Mutations in a nanobody designed against a FISUMP domain-containing protein

The target was a FISUMP domain-containing protein from Reichenbachiella sp.

Target sequence: MNKIVWFFALCLPLNTLAQSEVLVDQRDDQSYGIGEVNGQIWMLENLNLETDLSKKLSTKEEIRYPQIKGRWYHMNELDSICPVDWRLPTADDWIGYFDLLSKMTGAAPKINSRKADITITKFSRHFDLFTADNPLNIVPAGIFQGSVFMYAPESADYWLQNLTTEKREQNNKGYKPVKISYPGKSHIHLFNEFTVIHSHDHHLELDEMELLRRFLIRCIKEDQ

Starting nanobody, numbered sequentially: EVQLQASGGGLVQAGGSLRLSCAASRSSYIIQTMGWYRQAPGKQRELVASISRGRIEAYPDSVKGRFAISRDNAENTVYLQMNSLKPEDTAVYYCNTQDEYNDFFWGQGTQVTVSS

The predicted pose of the binder on its target:
């Protein structure tokens, strides 16, 4: 069972003398800062669980990007990737975060375009999603394409909980829910000024390059 | 839909150089990333070079220092300068783009053959 553990951190600002909350991952005993963001408890650090499929920065890359932490995970390892009682964010969880940012900054997010399984959210003013004070401590950490580290320091991608759509089918006997599961894996692509939520479509073969991509993980505590 | 036209492949002796180019058709979409991939017979397609709209370059170790990618954002054209070519570089080379929706678009490929 995963635990939330309180620590004192002597490096906190003087006006924040509270204990820091952490998640201890029972699989490897690593600790991650956590915090309440828009009424949900989020990890405030990227997952760093070592797996056979995950990638990490080389020593050279760590020296070049000391602010980038965590591991990049393949789509095939997502089903149990978050610690027990934690889950991948949904698109709606991220939209809630953008609503919070809008209240904090006065920069109103809006959907500027929508394509099939893609939503683009842009802010009405220039807003740096990667500012040092952002509530999730998100940095433009890039991705892996196969073994190649790319896109840092311009963007970050995170895996989402896959879309499961309940569709009600009507027949002579009434409605019956039909759960639709998509074989692709959803992700969010974050830029300074806009965000793309990409849900891969159900019946199409995945693009060959998507099979090589690895993205970051942030988990949210499950509701009880 | 983005259409891609690649050129510049051919036969070259080991140690030689080639320059590939690939022009993307005009589109209402913003091209975020352009790249080159290659596929040898019986192998999976692999990234050779990638360049972002901000001109951040990425290469696998197998070509780093020998290959150089560049792009012309006004013309939506990507180039690959391949120097110090080895027989192991023999493959079909594909250019690609990724737009602001994170969708991939592929060219038809151009054969590069490096003789020993």
């Amino acid at each position: 069972m995963n635990k939330i553990v309180w620590f004192f951190a002597l490096c906190l600002p003087l006006n924040t003398l509270a204990q820091s909350e952490v998640l201890v991952d029972q699989r490897d005993d690593q600790s991650y800062g956590i915090g309440e963001v828009n009424g949900q408890i989020w990890m405030l650090e990227n997952l760093n669980l070592e797996t056979d499929l995950s990638k990490k920065l080389s020593t050279k890359e760590e020296i070049r990007y000391p602010q980038i932490k965590g591991r990049w995970y393949h789509m095939n390892e997502l089903d149990s990737i978050c610690p027990v009682d934690w889950r991948l964010p949904t698109a709606d969880d991220w939209i809630g975060y953008f609503d919070l940012l809008s209240k904090m900054t006065g920069a109103a997010p809006k959907i500027n375009s929508r394509k099939a399984d893609i939503t683009i959210t842009k802010f009405s003013r220039h807003f740096d999603l990667f500012t040092a004070d952002n509530p999730l401590n998100i940095v433009p950490a890039g991705i892996f394409q196969g073994s190649v580290f790319m896109y840092a320091p311009e963007s970050a991608d995170y895996w989402l909980q896959n879309l499961t759509t309940e569709k009600r089918e009507q027949n002579n006997k009434g409605y019956k829910p039909v759960k639709i599961s998509y074989p692709g894996k959803s992700h969010i692509h974050l830029f300074n000024e806009f965000t793309v939520i990409h849900s891969h479509d159900h019946h199409l073969e995945l693009d060959e390059m998507e099979l090589l991509r690895r993205f970051l993980i942030r988990c949210i505590k499950e509701d009880q | 839909e983005v259409q891609l036209q690649a050129s510049g492949g051919g036969l070259v002796q080991a140690g030689g150089s080639l320059r590939l180019s690939c022009a993307a058709s005009r589109s209402s979409y913003i091209i975020q990333t352009m790249g080159w991939y290659r596929q040898a017979p019986g192998k999976q397609r692999e990234l050779v070079a990638s360049i972002s709209r901000g001109r951040i370059e990425a290469y696998p170790d197998s070509v780093k220092g020998r290959f150089a990618i560049s792009r012309d954002n006004a013309e939506n054209t990507v180039y690959l300068q391949m120097n110090s070519l080895k027989p192991e570089d023999t493959a079909v080379y594909y250019c690609n783009t990724q737009d602001e929706y994170n969708d991939f678009f592929w060219g038809q490929g151009t054969q590069v053959t490096v003789s020993s």

All structures and effects reported here came from computational prediction of the interface, not from measurement.

1. The CDR2 mutations S52D, G54L and R55E were made together. S52 had hydrogen-bonded to target E154, which G54 and R55 only grazed. The mutant scored far below the starting sequence, which remained the parent. No reliable complex was predicted, perhaps because the new acidic side chains were repelled by E154.

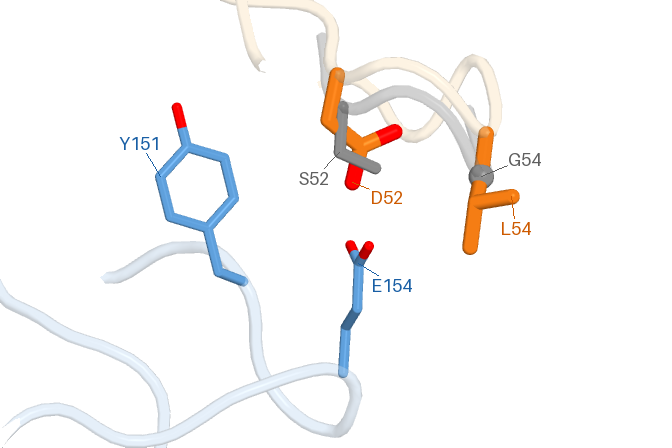
S52D and G54L near target Y151 and E154, with old side chains in gray, new ones in orange and target residues in blue. These views use one predicted model apiece and draw its polar contacts as dashes; the discussion ignores those that don't recur across predictions.

2. G54Y and I56F altered CDR2 residues beside target E154, while F104D replaced a CDR3 ring lying against target D207, M209 and R213. Predicted affinity decreased sharply, and the mutant was discarded. Its placement was uncertain, but exchanging a ring for a carboxylate near D207 plausibly cost packing and added repulsion.

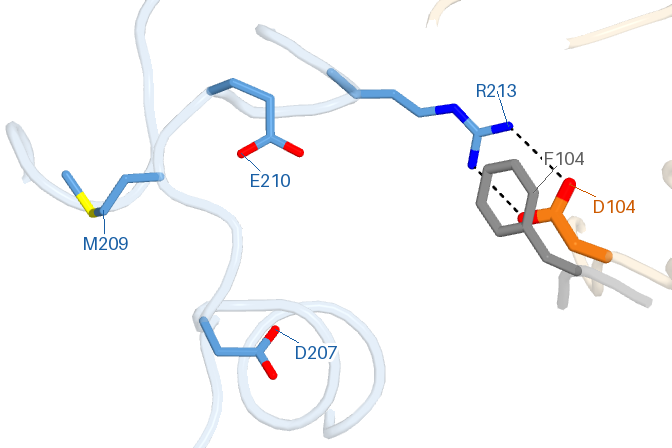
F104D with target D207, M209, E210 and R213.

3. S50V changed a serine that brushed target M150 and Y151, and S52P removed the hydrogen-bond partner of target E154. The pair came out far behind in the prediction and was dropped. No dependable binding mode emerged. Proline lacks the serine hydroxyl and may also have distorted CDR2.

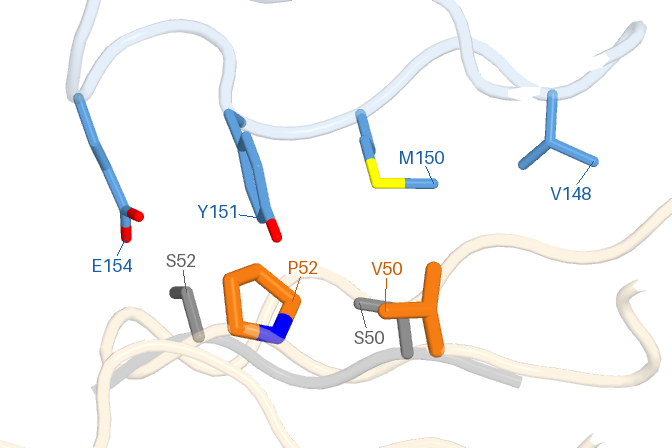
S50V and S52P with target V148, M150, Y151 and E154.

4. This mutant combined I56Y, Q98E and Y101T. I56 had rested on target E154, Q98 had hydrogen-bonded to target Y151 and R213, and Y101 had covered target I118 and I120. It scored above the parent sequence and replaced it. E98 kept the Y151 bond and formed a salt bridge with R213, Y56 extended to target P153, and T101 hydrogen-bonded to target R114 and, through the backbone, H198. These gains apparently outweighed a lost salt bridge between binder R45 and target E208.

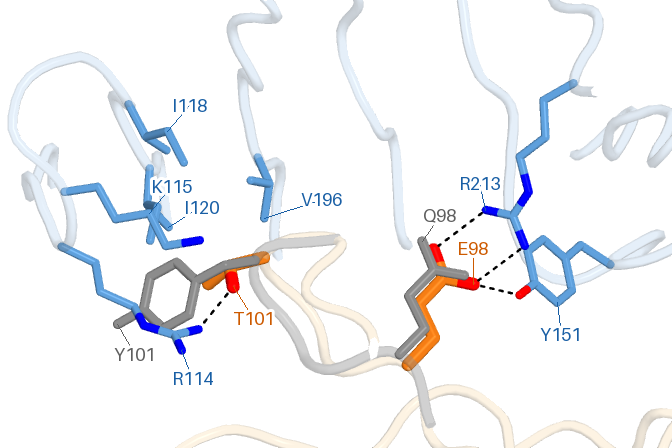
Y101T and Q98E with target R114, I118, I120, Y151 and R213.

5. T33I, S52K and E98M each removed a polar partner of the target: T33 had bonded to Y151, S52 to E154, and E98 to Y151 and R213. The mutant scored far below the parent sequence, which was kept. The complex could not be modelled reliably, possibly because so much polar anchoring was lost at once.

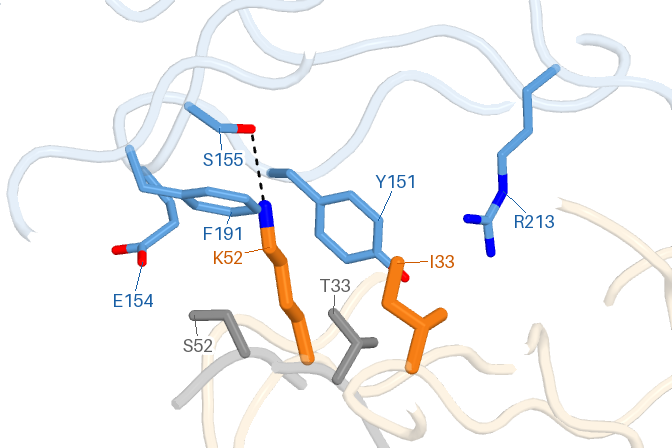
S52K and T33I with target Y151, E154 and F191.

6. Q32R replaced a CDR1 residue resting on target F191, and E98D shortened the side chain that engaged target Y151 and R213. Predicted affinity decreased, and neither mutation was retained. D98 scarcely reached either partner, suggesting that negative charge needed the length of glutamate here. R32 hydrogen-bonded to target H189 but brought positive charge close to R213.

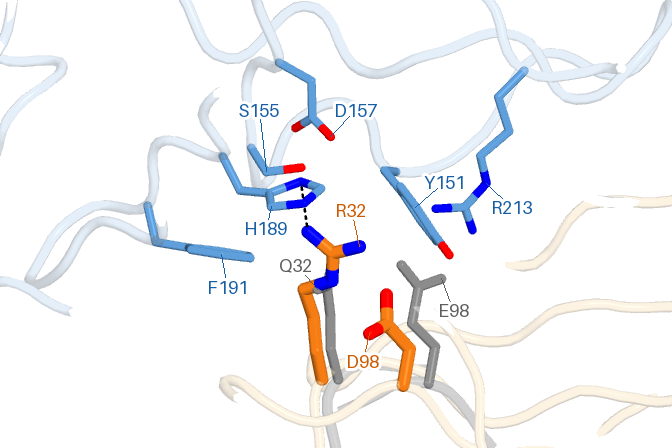
Q32R and E98D with target Y151, H189, F191 and R213.

7. S50F, Y56F and F104Y were combined. S50 had lightly touched target M150, Y56 had lain on target P153 and E154, and F104 on target D207, E210 and R213. The mutant came out far behind in the prediction and was set aside. Without a credible modelled complex, the cause remained unclear.

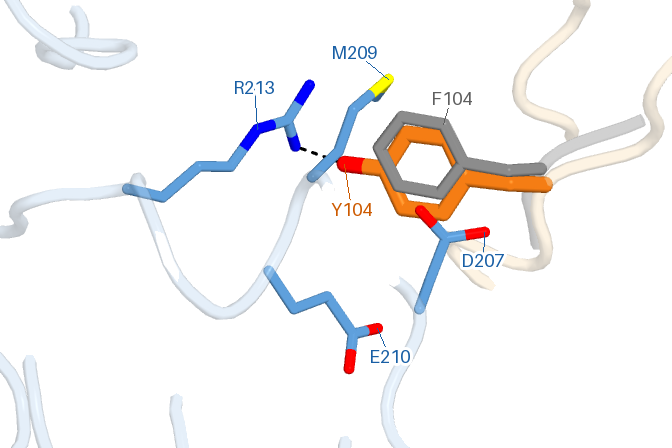
F104Y with target D207, M209, E210 and R213.

8. I30D changed a residue with no persistent target contact, while E98G and D99N removed salt bridges to target R213 and R114, respectively. This mutant scored below the parent sequence and was rejected. None of the new residues held a contact, and binder Y29 no longer rested on R114. Losing the acidic partners of these arginines was the likely cost.

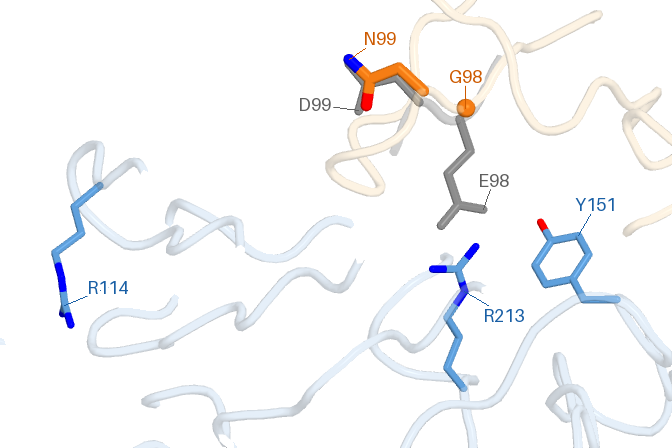
E98G and D99N with target R114, Y151 and R213.

9. Q32F and N102R altered neighbouring contacts: Q32 had lain against target F191, and N102 against target H189 and H198, hydrogen-bonding to the former. Predicted affinity increased, and the mutant became the parent sequence. F32 met both target F191 and F194. R102 kept the H189 bond, lay along target Y151 and formed a salt bridge with target D157. Aromatic packing and charge pairing may both have helped, despite R102 approaching the like-charged target R213.

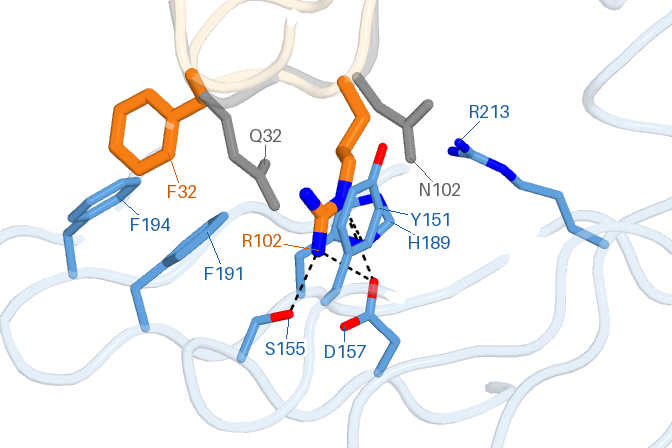
N102R and Q32F with target Y151, D157, H189, F191, F194 and R213.

10. The next mutations were Y29V, Y56F and T101W. Y29 had bonded to target R114, Y56 had rested on target P153 and E154, and T101 had contacted target I118 and H198. The mutant scored about level with the parent sequence, which stayed in place. F56 preserved the packing, suggesting that the hydroxyl was dispensable. W101 covered target R114, I118 and I120, perhaps offsetting the lost backbone bond to H198 and the lost contact at binder position 29.

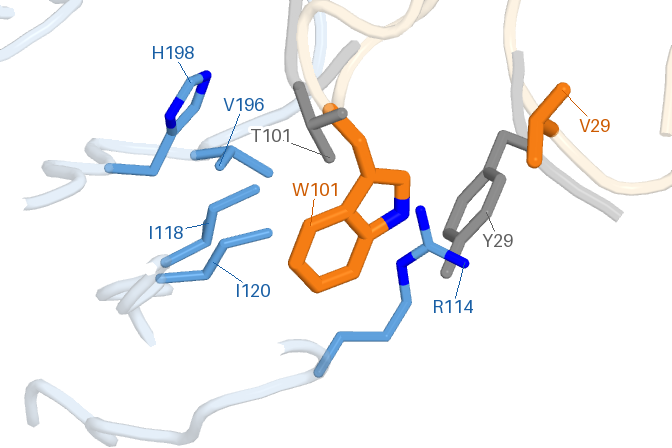
T101W and Y29V with target R114, I118, I120 and H198.

11. R53E, G54P and Y56L all lay near target E154, which R53 grazed, G54 bound through a backbone hydrogen bond, and Y56 covered along with P153. The mutant came out behind in the prediction and was not kept. L56 retained both contacts, but P54 lost its bond, and binder R102 lost its hydrogen bond to target H189. Proline has no amide hydrogen to donate, which offered one explanation.

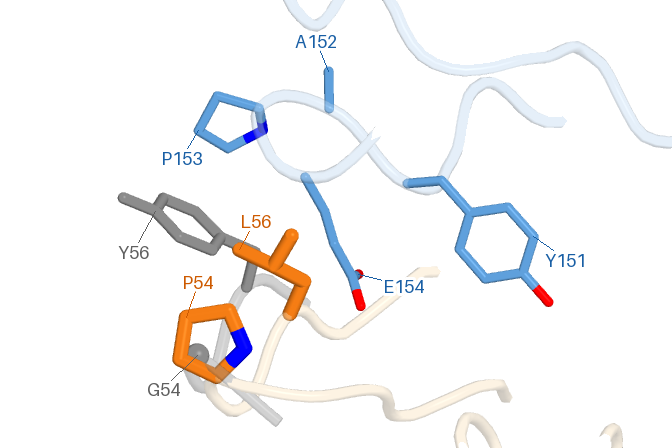
Y56L and G54P with target P153 and E154.

12. G54P was now combined with Y29W and F104G. The original residues had engaged target E154 (G54), R114 (Y29), and D207, M209, E210 and R213 (F104). Predicted affinity decreased greatly, leaving the parent sequence unchanged. No replacement kept a stable contact, and binder W106 stopped packing against D207. The larger drop than in mutant 11 hinted at the importance of the F104 ring, although the other mutations also differed.

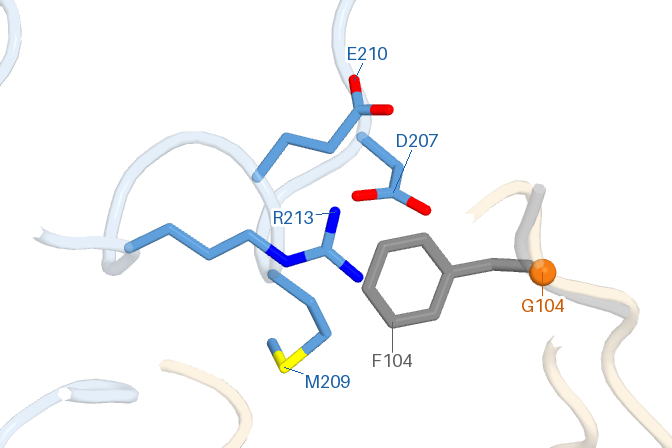
F104G with target D207, M209, E210 and R213.

13. E98M and R102N removed the CDR3 charges paired with target R213 and D157, respectively. The mutant scored below the parent sequence and was discarded. M98 merely rested on target Y151, while N102 hydrogen-bonded to target H187 and R213. Binder F104 also lost its packing on target D207, M209 and E210, suggesting that the salt bridges had helped to seat the loop.

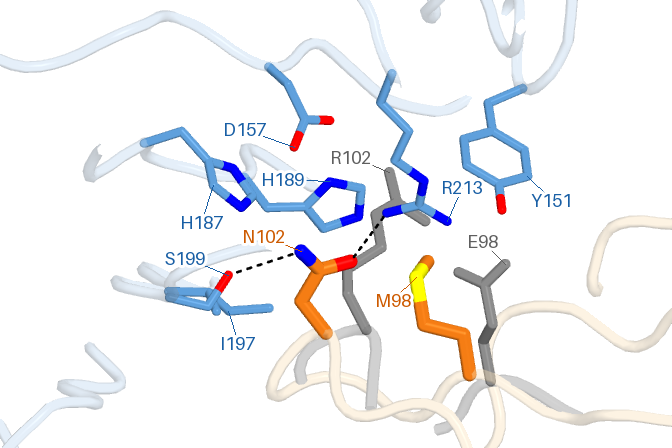
R102N and E98M with target Y151, D157, H187, H189 and R213.

14. Y29A, S50W and T101S replaced residues that had, in turn, bonded to target R114, brushed target M150 and Y151, and contacted target I118 and H198. Predicted affinity was essentially unchanged, and the parent sequence was retained. A29 lost R114, S101 behaved like threonine, and W50 settled on M150 and Y151 while several framework contacts shifted. Position 50 could therefore hold a large ring, so bulk alone seemed a poor explanation for mutant 7.

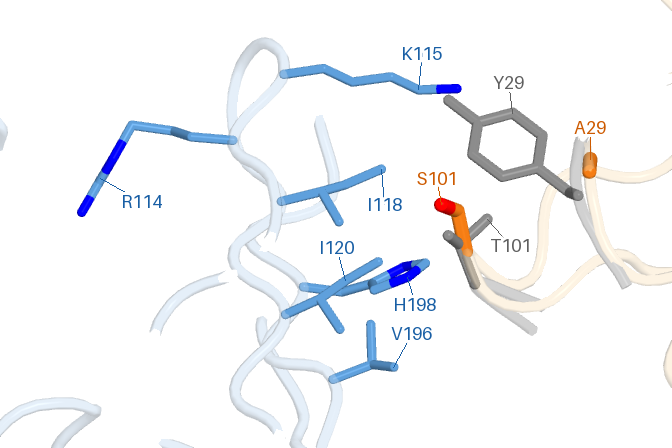
T101S and Y29A with target R114, I118, I120 and H198.

15. This mutant carried T33A, G54L and T101F. T33 had rested on target Y151, while G54 and T101 had made backbone hydrogen bonds to target E154 and H198, with T101 also touching I118. It came out ahead in the prediction and became the parent sequence. Both backbone bonds survived, L54 added packing on E154, and F101 spread over target I118, I120, V196 and H198. A33 stayed on Y151, which binder S52 now also packed against. Broader packing with the hydrogen bonds intact was the probable benefit, and the tolerance of L54 cast suspicion on the acidic mutations in mutant 1.

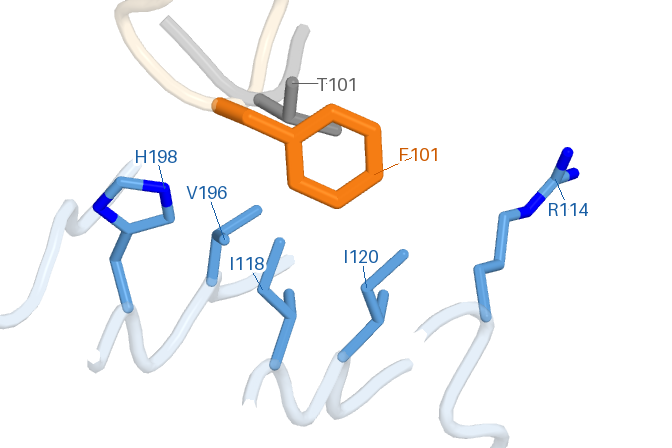
T101F with target R114, I118, I120, V196 and H198.

16. F32Y, R53L and L54F were tested together. F32 had contacted target Y151, E154, H189 and F191, R53 had grazed E154 and F191, and L54 had packed and hydrogen-bonded against E154. Predicted affinity decreased, and the mutant was dropped. Y32 gained a bond to E154 but lost H189, L53 made no lasting contact, and F54 lost the backbone bond. The larger rings may have disturbed the fit around E154.

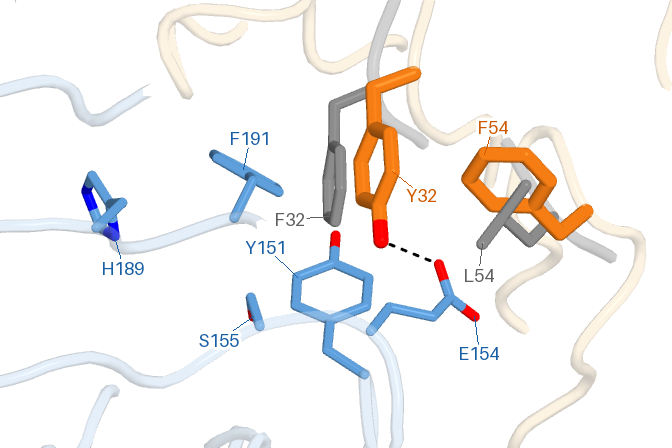
F32Y and L54F with target Y151, E154, H189 and F191.

17. I30N, R102S and D103L replaced a residue resting on target F194, the arginine bridging to target D157 amid many other contacts, and an aspartate paired with target K115. The mutant scored about the same as the parent sequence and was not adopted. N30 lost contact, S102 touched only target H198, and L103 met target I118. Removing like charges near target R213 and E210 may have compensated, but the contacts did not fully explain this tolerance.

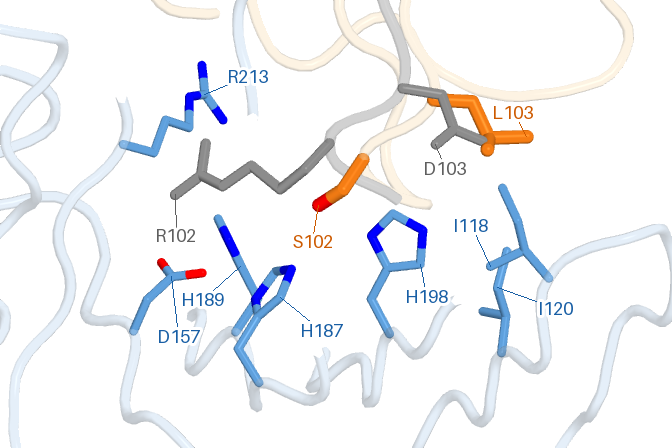
R102S and D103L with target I118, D157, H189, H198 and R213.

18. A33T, E98Q and R102N restored starting residues. A33 had rested on target Y151, and E98 and R102 had formed salt bridges with target R213 and D157. The mutant scored far below the parent sequence and was rejected. T33 and Q98 hydrogen-bonded to Y151, and Q98 to R213, but N102 made only glancing contacts and binder F101 lost target V196. Neutral hydrogen bonds apparently could not replace the charged pairs and their surrounding packing.

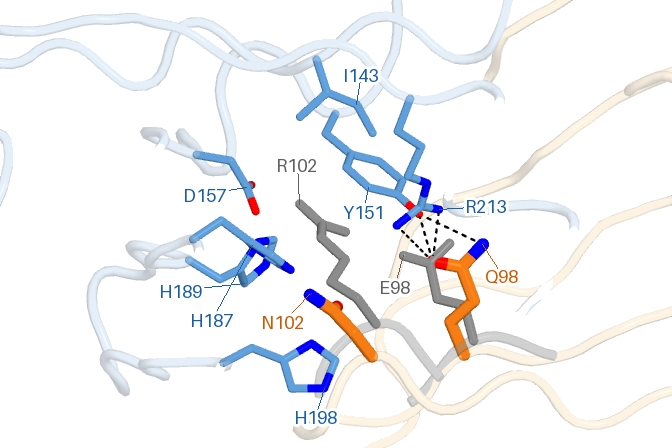
R102N and E98Q with target Y151, D157, H187, H189 and R213.

Mutant 15 was the best design overall, scoring far above the starting sequence with a confidently predicted interface. It carried Q32F, T33A, G54L, I56Y, Q98E, Y101F and N102R.

Final sequence: EVQLQASGGGLVQAGGSLRLSCAASRSSYIIFAMGWYRQAPGKQRELVASISRLRYEAYPDSVKGRFAISRDNAENTVYLQMNSLKPEDTAVYYCNTEDEFRDFFWGQGTQVTVSS

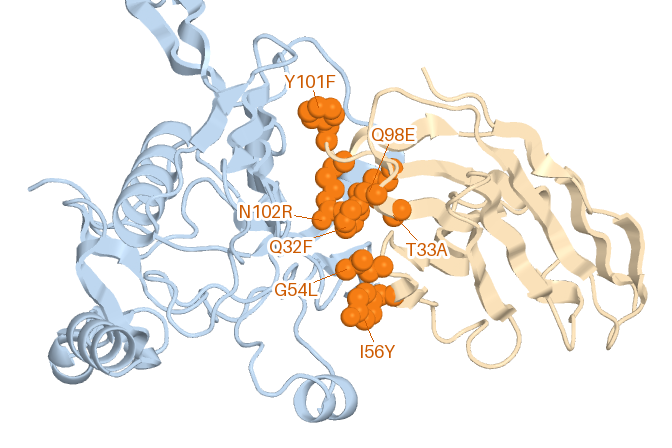
The final complex, with the target in pale blue, the binder in pale orange and side chains that differ from the start as orange spheres.

Because mutations were always combined, preferences at single positions remained inferences. In CDR3, the predictions favored glutamate at 98, long enough to engage target Y151 and R213, and phenylalanine at 104, against target D207, M209, E210 and R213. Every mutant that replaced either fell behind. Arginine at 102 suited target D157 and H189, although serine was tolerated alongside I30N and D103L. Position 101 accepted small and large residues, with phenylalanine both covering target I118, I120 and V196 and keeping the backbone bond to H198.

In CDR1 and CDR2, the predictions favored phenylalanine at 32 against target F191 and alanine at 33 against target Y151. Around target P153 and E154, they favored serine at 52, leucine with its backbone bond at 54, and an aromatic ring at 56. Framework residues Y37, R45 and W106 covered target M209, while L47, A58 and P60 met the strand bearing target V148 and M150. The changes to avoid, on these predictions, were added acidic residues near target E154, proline at binder position 52 or 54, a shortened or neutral side chain at 98, and loss of the phenylalanine at 104.